The target was 3-deoxy-7-phosphoheptulonate synthase from Bacillota.

Target sequence: MSKLLCDKDTGDTIIVKVKDVEIGNKKKVVISGPCAVEDYDTMISIARQLKLCGVNILRGGAFKPRTSPYDFQGLGREGLEILKAVREEVNIPVSTEIMDTRDVEEALNYIDVIQIGSRNMYNYSLLKEVGKLKTPIILKRGISATINEWINAAEYILKEGNENVILCERGIRTFETYTRNTLDLNAVAFVKNNYRLPIIVDPSHGTGIRELVHPMSLASIAAGADGLIIESHINPELSISDANQTISMNTLSDIITDIKKLY

Starting binder sequence: DEEAYKLLIKIAEEYLKKAKKAGNKALAKAFLTLKNSAKFDLRIHRKNKKAGEPSPSKEFIKALLKELRRLLKRYAKSQKKKKKRR

Folding the sequences together gives this model.
């Protein structure tokens, strides 16, 4: 077998630093926020409440990948400006998905973590581009990707010099139709046993069902995940996108309390 | 501290209704967000008190008051525009 830079035997466990937040260390990290950046008033209110309940990193989509070009595409540059303003006001690191290599350099002025979405796990040009940075990268598993394909996508980033890679399990497509995706918690345990990279779990996209987010968050931490990324909103039914999987701040607070009992 | 949160909730509810009557959807959403924020902060305050933990309620009340003042200015401005159009 060829050895990868991320193989467990090639070096020490990687701990990814986002400002003063450490992902892959003893403490479990929670990343949370709305699916999309909607406006400043909503985002600042969410961010304050996230900080109040112990969330470490704010997330919100400035650019939204959509099956239809007629669906809400995100606020774009305005969404980035809102994230930066909220980061400075609340003193919380911020993350957003970047889909286009042309947006990477500009985004660095506004955010602290780049997410590479499931649809872009195979976008090797984008992976190589973010691999030239020192910026932390959340690499979401492709919806039909094997663990091997996902690990090798991470290797594209590492090979370019960026070791600050966080794997994100967010559900794979199976024949099951009652949940949006099937959350592959086997992959969490497998990655922790075989690779140097931290791994987080997205039970929001993994299930697509608000009521399942809490139990699957607990299961993810029990399986060894280094943290969670969860869609939350002050008004979950009014979320611009992904309302069915977005949880309330009360549920999020309960998840954070309950996972602390596991580690 | 609970009294401050309850007052914030009451004022936010009042102006949510006013913004809805005025047809100002953006401002109605903002007051709804403020109301729900204050309700959540109150819940966390009560949880911390019950557990004997410190509660940073003064910091969060300050933040909610700052937001309330901003929204009230926006509401007043929108009402001046309506009066000028009539």
């Amino acid at each position: 077998m060829s050895k990868l830079l991320c193989d467990k035997d090639t070096g020490d466990t990687i701990i990814v630093k986002v400002k003063d937040v450490e992902i892959g260390n003893k403490k479990k990290v929670v990343i949370s926020g709305p699916c999309a950046v909607e406006d400043y008033d909503t985002m600042i209110s969410i961010a304050r409440q996230l900080k109040l309940c112990g969330v470490n990193i704010l997330r919100g989509g400035a650019f939204k990948p959509r099956t239809s070009p007629y669906d809400f595409q995100g606020l774009g540059r305005e969404g980035l400006e809102i994230l930066k303003a909220v980061r400075e006001e609340v003193n919380i690191p911020v993350s957003t998905e970047i889909m286009d290599t042309r947006d990477v350099e500009e985004a660095l002025n506004y955010i602290d973590v780049i997410q590479i979405g499931s649809r872009n796990m195979y976008n090797y040009s984008l992976l190589k581009e973010v691999g030239k940075l020192k910026t932390p990268i959340i690499l979401k598993r492709g919806i039909s990707a094997t663990i091997n394909e996902w690990i090798n996508a991470a290797e594209y980033i590492l090979k370019e010099g960026n070791e600050n890679v966080i794997l994100c399990e967010r559900g794979i497509r199976t024949f099951e139709t009652y949940t949006r995706n099937t959350l592959d918690l086997n992959a969490v345990a497998f990655v922790k046993n075989n690779y140097r990279l931290p791994i987080i779990v997205d039970p929001s996209h993994g299930t697509g069902i608000r009521e399942l987010v809490h139990p699957m968050s607990l299961a993810s931490i029990a399986a060894g995940a280094d943290g969670l990324i969860i869609e939350s909103h002050i008004n979950p039914e009014l979320s611009i996108s992904d309302a069915n999987q977005t949880i309330s701040m009360n549920t999020l607070s309960d998840i954070i309390t309950d996972i602390k009992k596991l580690y | 501290d609970e009294e401050a949160y309850k007052l914030l909730i009451k004022i936010a509810e009042e102006y949510l209704k006013k913004a809805k009557k005025a047809g100002n959807k953006a401002l109605a959403k903002a007051f709804l967000t403020l109301k729900n924020s204050a309700k959540f902060d109150l819940r966390i305050h009560r949880k911390n008190k019950k557990a004997g933990e410190p509660s940073p309620s003064k910091e969060f009340i300050k933040a909610l008051l700052k937001e309330l003042r901003r929204l009230l200015k926006r509401y007043a401005k929108s009402q001046k525009k309506k009066k000028k159009r009539r």

All structures and outcomes described here were predicted by computation, and none was checked by experiment.

Trial 1 changed the binder's phenylalanine 40 to serine and proline 56 to leucine, and the pair ranked worse than the starting design. The edits removed an aromatic ring from helix 2 and a rigid residue from the following loop. Neither design could be placed reliably on the target, so contacts offered no explanation.

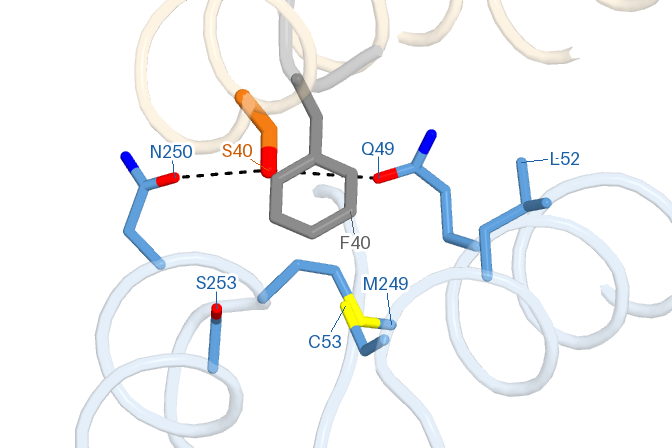
Phenylalanine 40 to serine near target Gln49, Leu52 and Met249, with the old side chain gray, the new one orange and target residues blue. Dashes in these pictures mark polar contacts in a single prediction; the text goes by what most predictions agree on, which may be fewer bonds.

Trial 2 changed glutamate 67 to serine and arginine 70 to isoleucine, and the ranking stayed about level. Two charges left helix 3, but neither replacement made a lasting contact with the target.

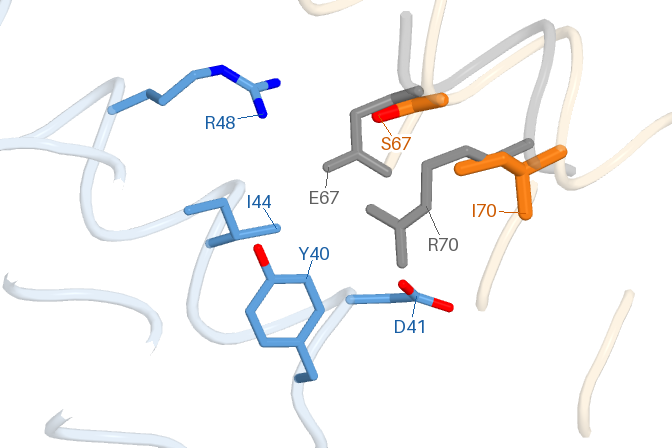
Glutamate 67 to serine and arginine 70 to isoleucine, with target Tyr40, Asp41, Ile44 and Arg48.

Trial 3 changed alanine 63 to valine and lysine 66 to serine, with no appreciable predicted effect. Both sat in helix 3, and the binder's placement remained too uncertain to assign contacts.

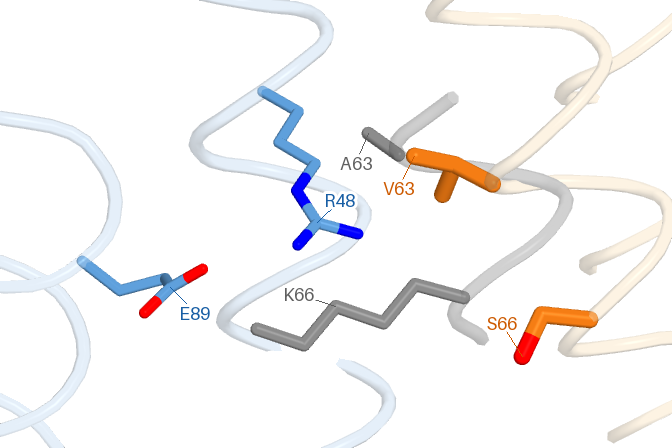
Alanine 63 to valine and lysine 66 to serine, with target Arg48 and Glu89.

Trial 4 changed phenylalanine 40 to histidine, which underperformed the starting design in silico. The new ring was smaller and more polar, but with no dependable binding mode, the cause was unclear. The starting design remained the running best.

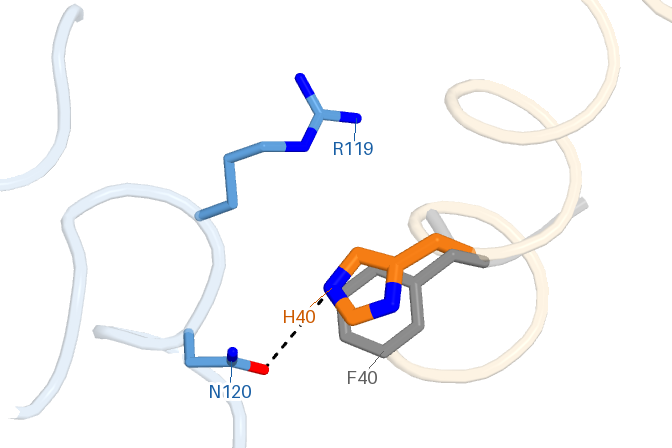
Phenylalanine 40 to histidine near target Arg119 and Asn120, with the old binder overlaid on the new pose.

Trial 5 changed glutamate 67 to phenylalanine, and predicted affinity increased. The binder had lacked a well-defined position, but now the ring on helix 3 rested against the target's helical Asp41. Removing a negative charge near that aspartate may have helped, although serine had brought no gain in trial 2, which pointed to a role for the ring itself. This became the running best.

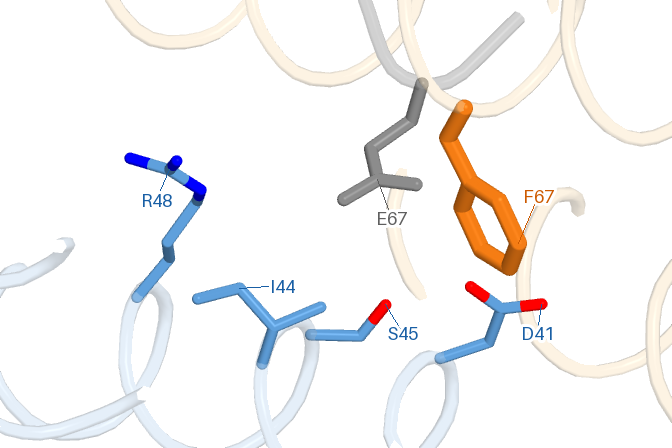
Glutamate 67 to phenylalanine, with target Asp41, Ile44, Ser45 and Arg48.

Trial 6 changed alanine 22 to glutamate and arginine 43 to tyrosine, and the design was predicted to bind better. Position 22, in helix 1, had no stable target contact either way. In helix 2, Arg43 had touched and hydrogen-bonded to target Asn250 and formed a salt bridge with target Asp254. Tyr43 still lay against Asn250 but hydrogen-bonded to Asp254 instead.

Nearby, binder Lys47 gained hydrogen bonds to target Ser253, including its backbone, and binder Asp41 gained one to target Gln49. Binder Phe40 lost touch with target Leu52. This trial alone could not apportion the credit, and both edits entered the running best.

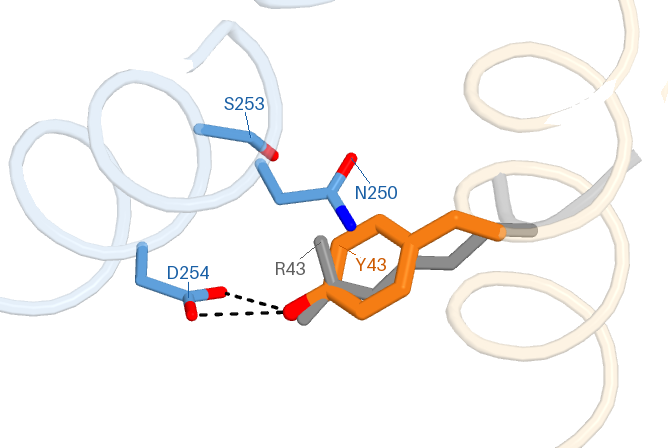
Arginine 43 to tyrosine, with target Asn250, Ser253 and Asp254.

Trial 7 changed alanine 63 to arginine, leaving predicted affinity essentially unchanged. Like alanine, the arginine touched target Arg48, but it also brought two positive charges together. Binder Phe40 lost contact with target Ser253, and binder Asp41 lost its hydrogen bond to target Gln49, without evident cost. Ala63 was retained.

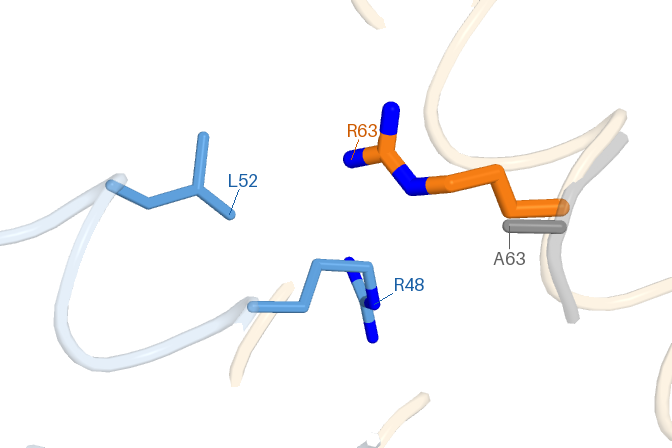
Alanine 63 to arginine, with target Arg48 and Leu52.

Trial 8 changed tyrosine 43 to arginine, a reversal that was expected to hurt. Arginine recovered its hydrogen bond to target Asn250 and its salt bridge with Asp254, and binder Phe40 again reached target Leu52. However, binder Lys47 lost its hydrogen bonds to target Ser253, and binder Lys29 lost a salt bridge with target Asp39.

Because Glu22 was still present, this isolated tyrosine as the favored residue at 43. Its stiffer, uncharged side chain may have seated helix 2 so that its neighbors made better contacts. Tyr43 stayed.

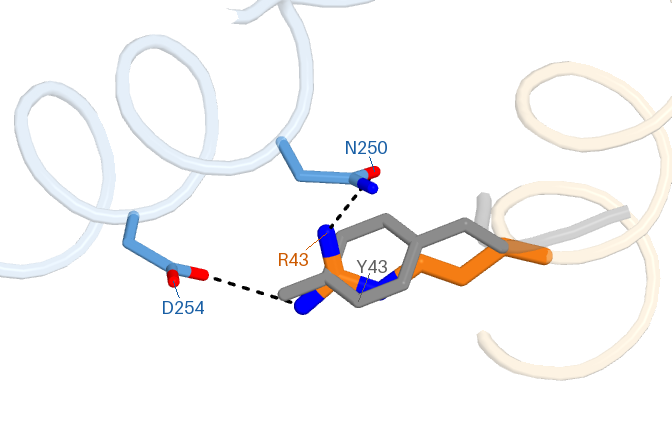
Tyrosine 43 to arginine, with target Asn250 and Asp254.

Trial 9 changed phenylalanine 40 to methionine, and predicted affinity decreased sharply. The ring had nestled among target Gln49, Met249, Asn250 and Ser253, and methionine reached all but Ser253. That contact had also vanished harmlessly in trial 7, so it hardly explained the drop. A flexible chain probably filled this site less well than a flat, hydrophobic ring.

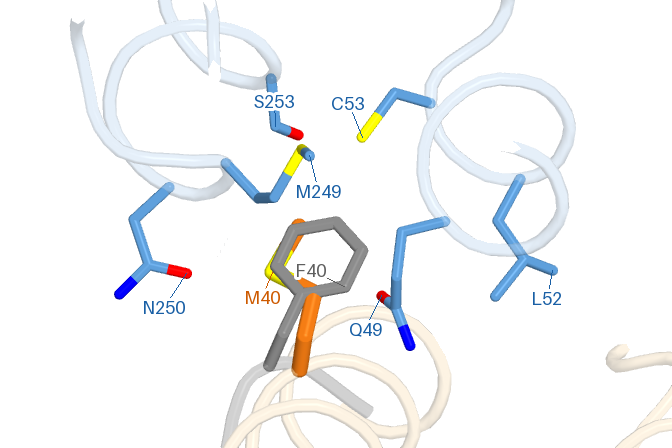
Phenylalanine 40 to methionine, with target Gln49, Met249, Asn250 and Ser253.

Trial 10 changed phenylalanine 60 to lysine, and the variant ranked worse than the running best. Both side chains reached from helix 3 to target Leu52, though the hydrogen bond from binder Asp41 to target Gln49 was lost. Lysine likely covered the leucine less well, and its positive charge may have been unwelcome near target Arg48.

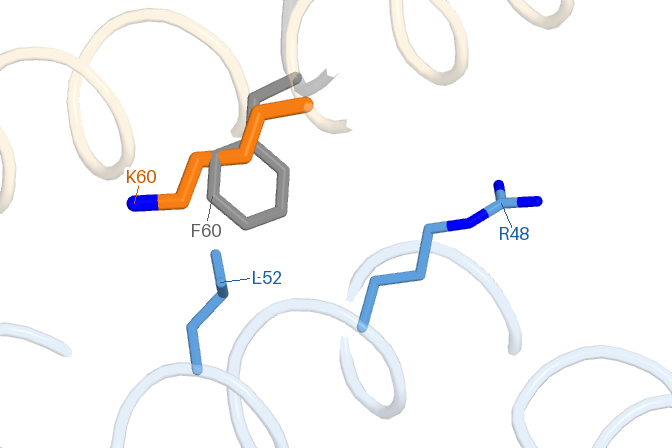
Phenylalanine 60 to lysine, with target Arg48 and Leu52.

Trial 11 changed phenylalanine 40 to tyrosine, which was predicted to bind far worse. Like methionine, tyrosine kept contact with target Gln49, Met249 and Asn250 but not Ser253. An aromatic ring was evidently not sufficient, and the added hydroxyl may have been too bulky or polar. Together with the earlier serine, histidine and methionine variants, this suggested a site closely matched to Phe40, which was kept.

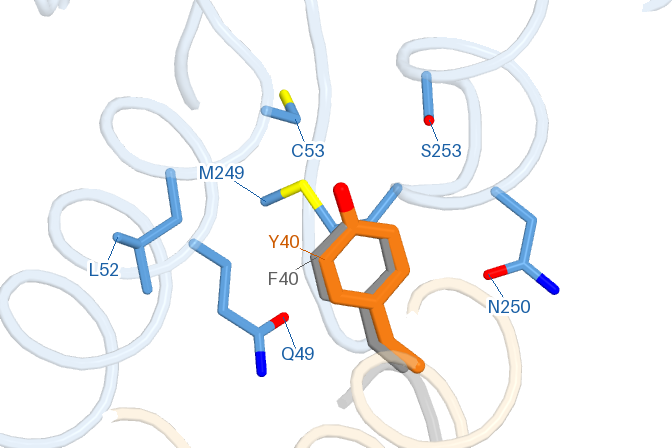
Phenylalanine 40 to tyrosine, with target Gln49, Met249, Asn250 and Ser253.

Trial 12 changed phenylalanine 67 to serine and underperformed the running best in silico. The ring's contact with target Asp41 disappeared, and the short serine found no substitute. Since both residues were uncharged, this supported the inference that Phe67 contributed through packing, beyond merely displacing glutamate.

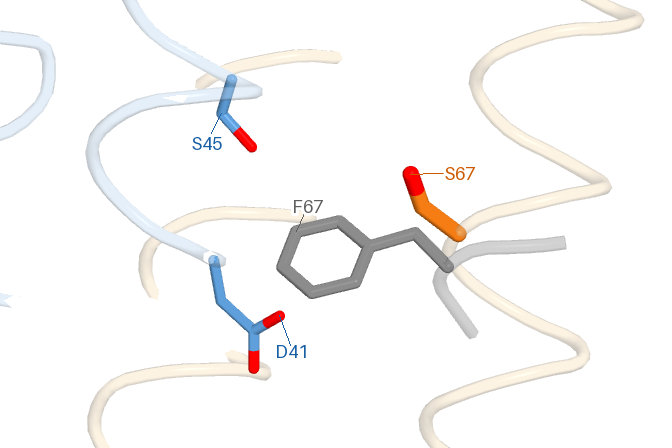
Phenylalanine 67 to serine, with target Asp41 and Ser45.

Trial 13 changed alanine 63 to glutamine, and the two designs ranked about equally. Glutamine leaned on target Arg48 as alanine had, without adding a hydrogen bond. As with arginine, the extra length seemed to be tolerated but unrewarded, and alanine stayed.

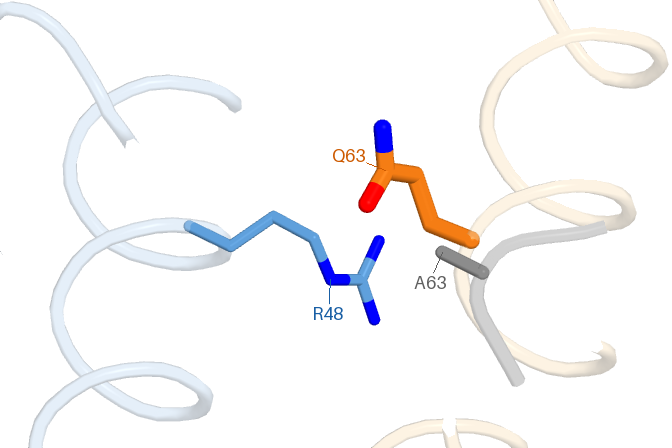
Alanine 63 to glutamine, with target Arg48.

Trial 14 changed isoleucine 44 to valine, which was expected neither to help nor to hurt. From helix 2, both side chains only grazed target Ser253, so losing one carbon probably sacrificed little buried surface. Ile44 was retained.

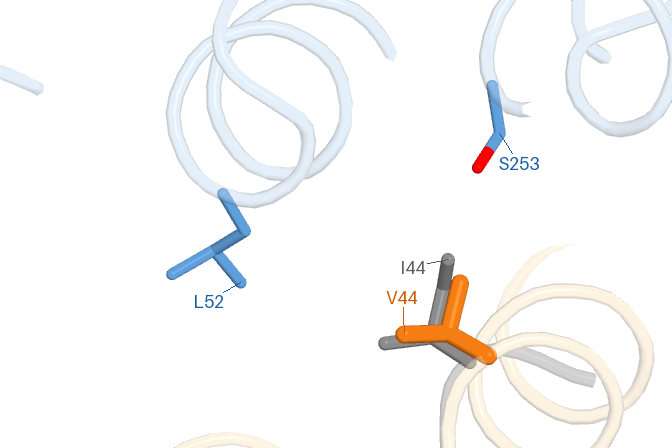
Isoleucine 44 to valine, with target Leu52 and Ser253.

Trial 15 changed lysine 62 to alanine, and predicted affinity held steady. Neither residue at this helix 3 position engaged the target consistently, so there was little to lose. The edit was not carried forward.

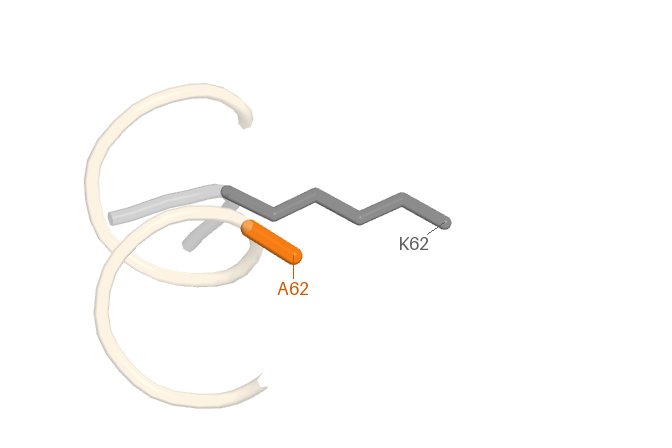
Lysine 62 to alanine, with no target residue close enough to be drawn.

Trial 16 changed the binder's aspartate 41 to tyrosine, and predicted affinity increased greatly. The aspartate, in helix 2, had formed a salt bridge with target Arg48 and a hydrogen bond to target Gln49. Tyrosine gave up both and lay against Gln49 and Leu52. Binder Pro56 also gained contact with Leu52, and binder Tyr43 settled against target Asp254. Meanwhile, binder Ser37 lost a backbone hydrogen bond to Gln49, and binder Phe40 no longer touched target Ser253.

Burying more of the hydrophobic Leu52 was plausibly worth more than the polar pairings, for which water competes. This design became the running best.

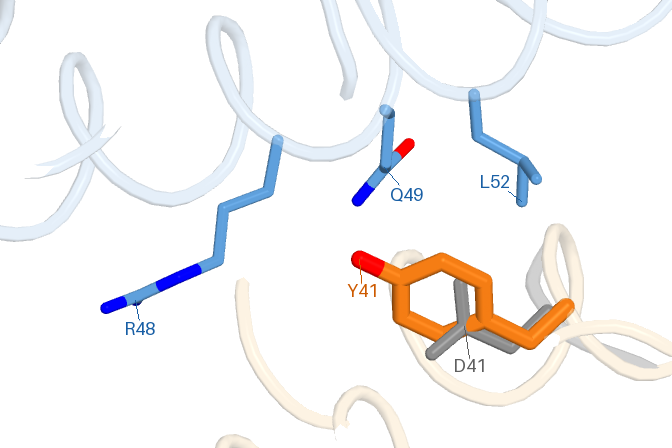
Aspartate 41 to tyrosine, with target Arg48, Gln49 and Leu52.

Trial 17 changed isoleucine 44 to methionine, and the variant performed about the same in silico. In the running best, Ile44 now touched target Leu52. Methionine kept that contact and extended to target Ser253, while binder Tyr43 lost its packing against target Asp254. The position appeared tolerant of different hydrophobic shapes, and isoleucine stayed.

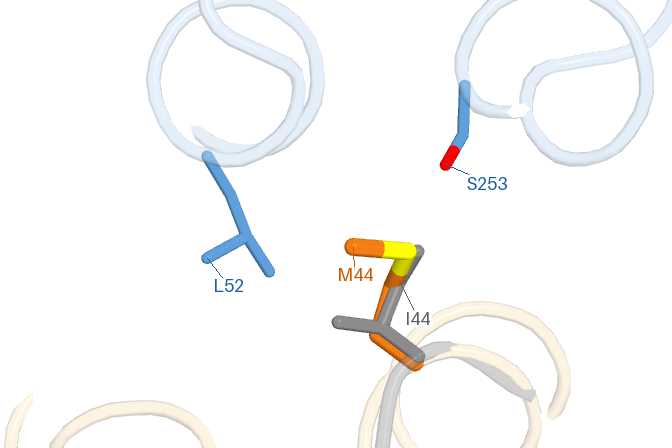
Isoleucine 44 to methionine, with target Leu52 and Ser253.

The overall best was the design from trial 16, which ranked far better than the start and had a confidently predicted interface. It carried four edits: alanine 22 to glutamate, aspartate 41 to tyrosine, arginine 43 to tyrosine and glutamate 67 to phenylalanine. Glu22 was never tested alone.

Final binder sequence: DEEAYKLLIKIAEEYLKKAKKEGNKALAKAFLTLKNSAKFYLYIHRKNKKAGEPSPSKEFIKALLKFLRRLLKRYAKSQKKKKKRR

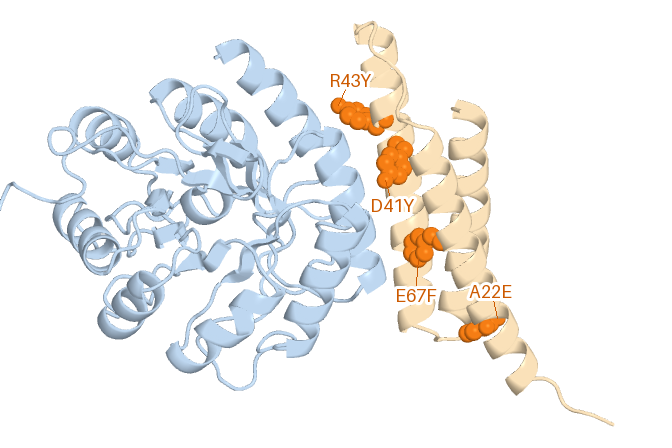
The whole final complex, with the target pale blue, the binder pale orange and the side chains that differed from the start as orange spheres.

Overall, the predictions favored aromatic side chains from binder helices 2 and 3 laid against the target's helices. Position 40 called specifically for phenylalanine, which ended up among target Gln49, Cys53, Met249 and Asn250. Target Leu52 was best covered by Tyr41 and Phe60, supported by Ile44 and Pro56. Tyrosine was preferred at 43, against target Asn250 and Asp254, and phenylalanine at 67, against target Asp41.

Polar contacts surrounded this core, though their individual worth was not isolated. Binder Lys29 paired with target Glu38 and Asp39, Lys47 with target Asp254, and Arg70 and Arg74 with target Asp41. Binder Thr33 and Asn36 hydrogen-bonded to target Asn235.

Positions 44, 62 and 63 tolerated the substitutions tried without benefiting from them. The predictions argued against replacing Phe40, even with tyrosine, against lysine at 60, and against serine or glutamate at 67. They also disfavored aspartate at 41 and arginine at 43, where tyrosine ranked better despite giving up a salt bridge.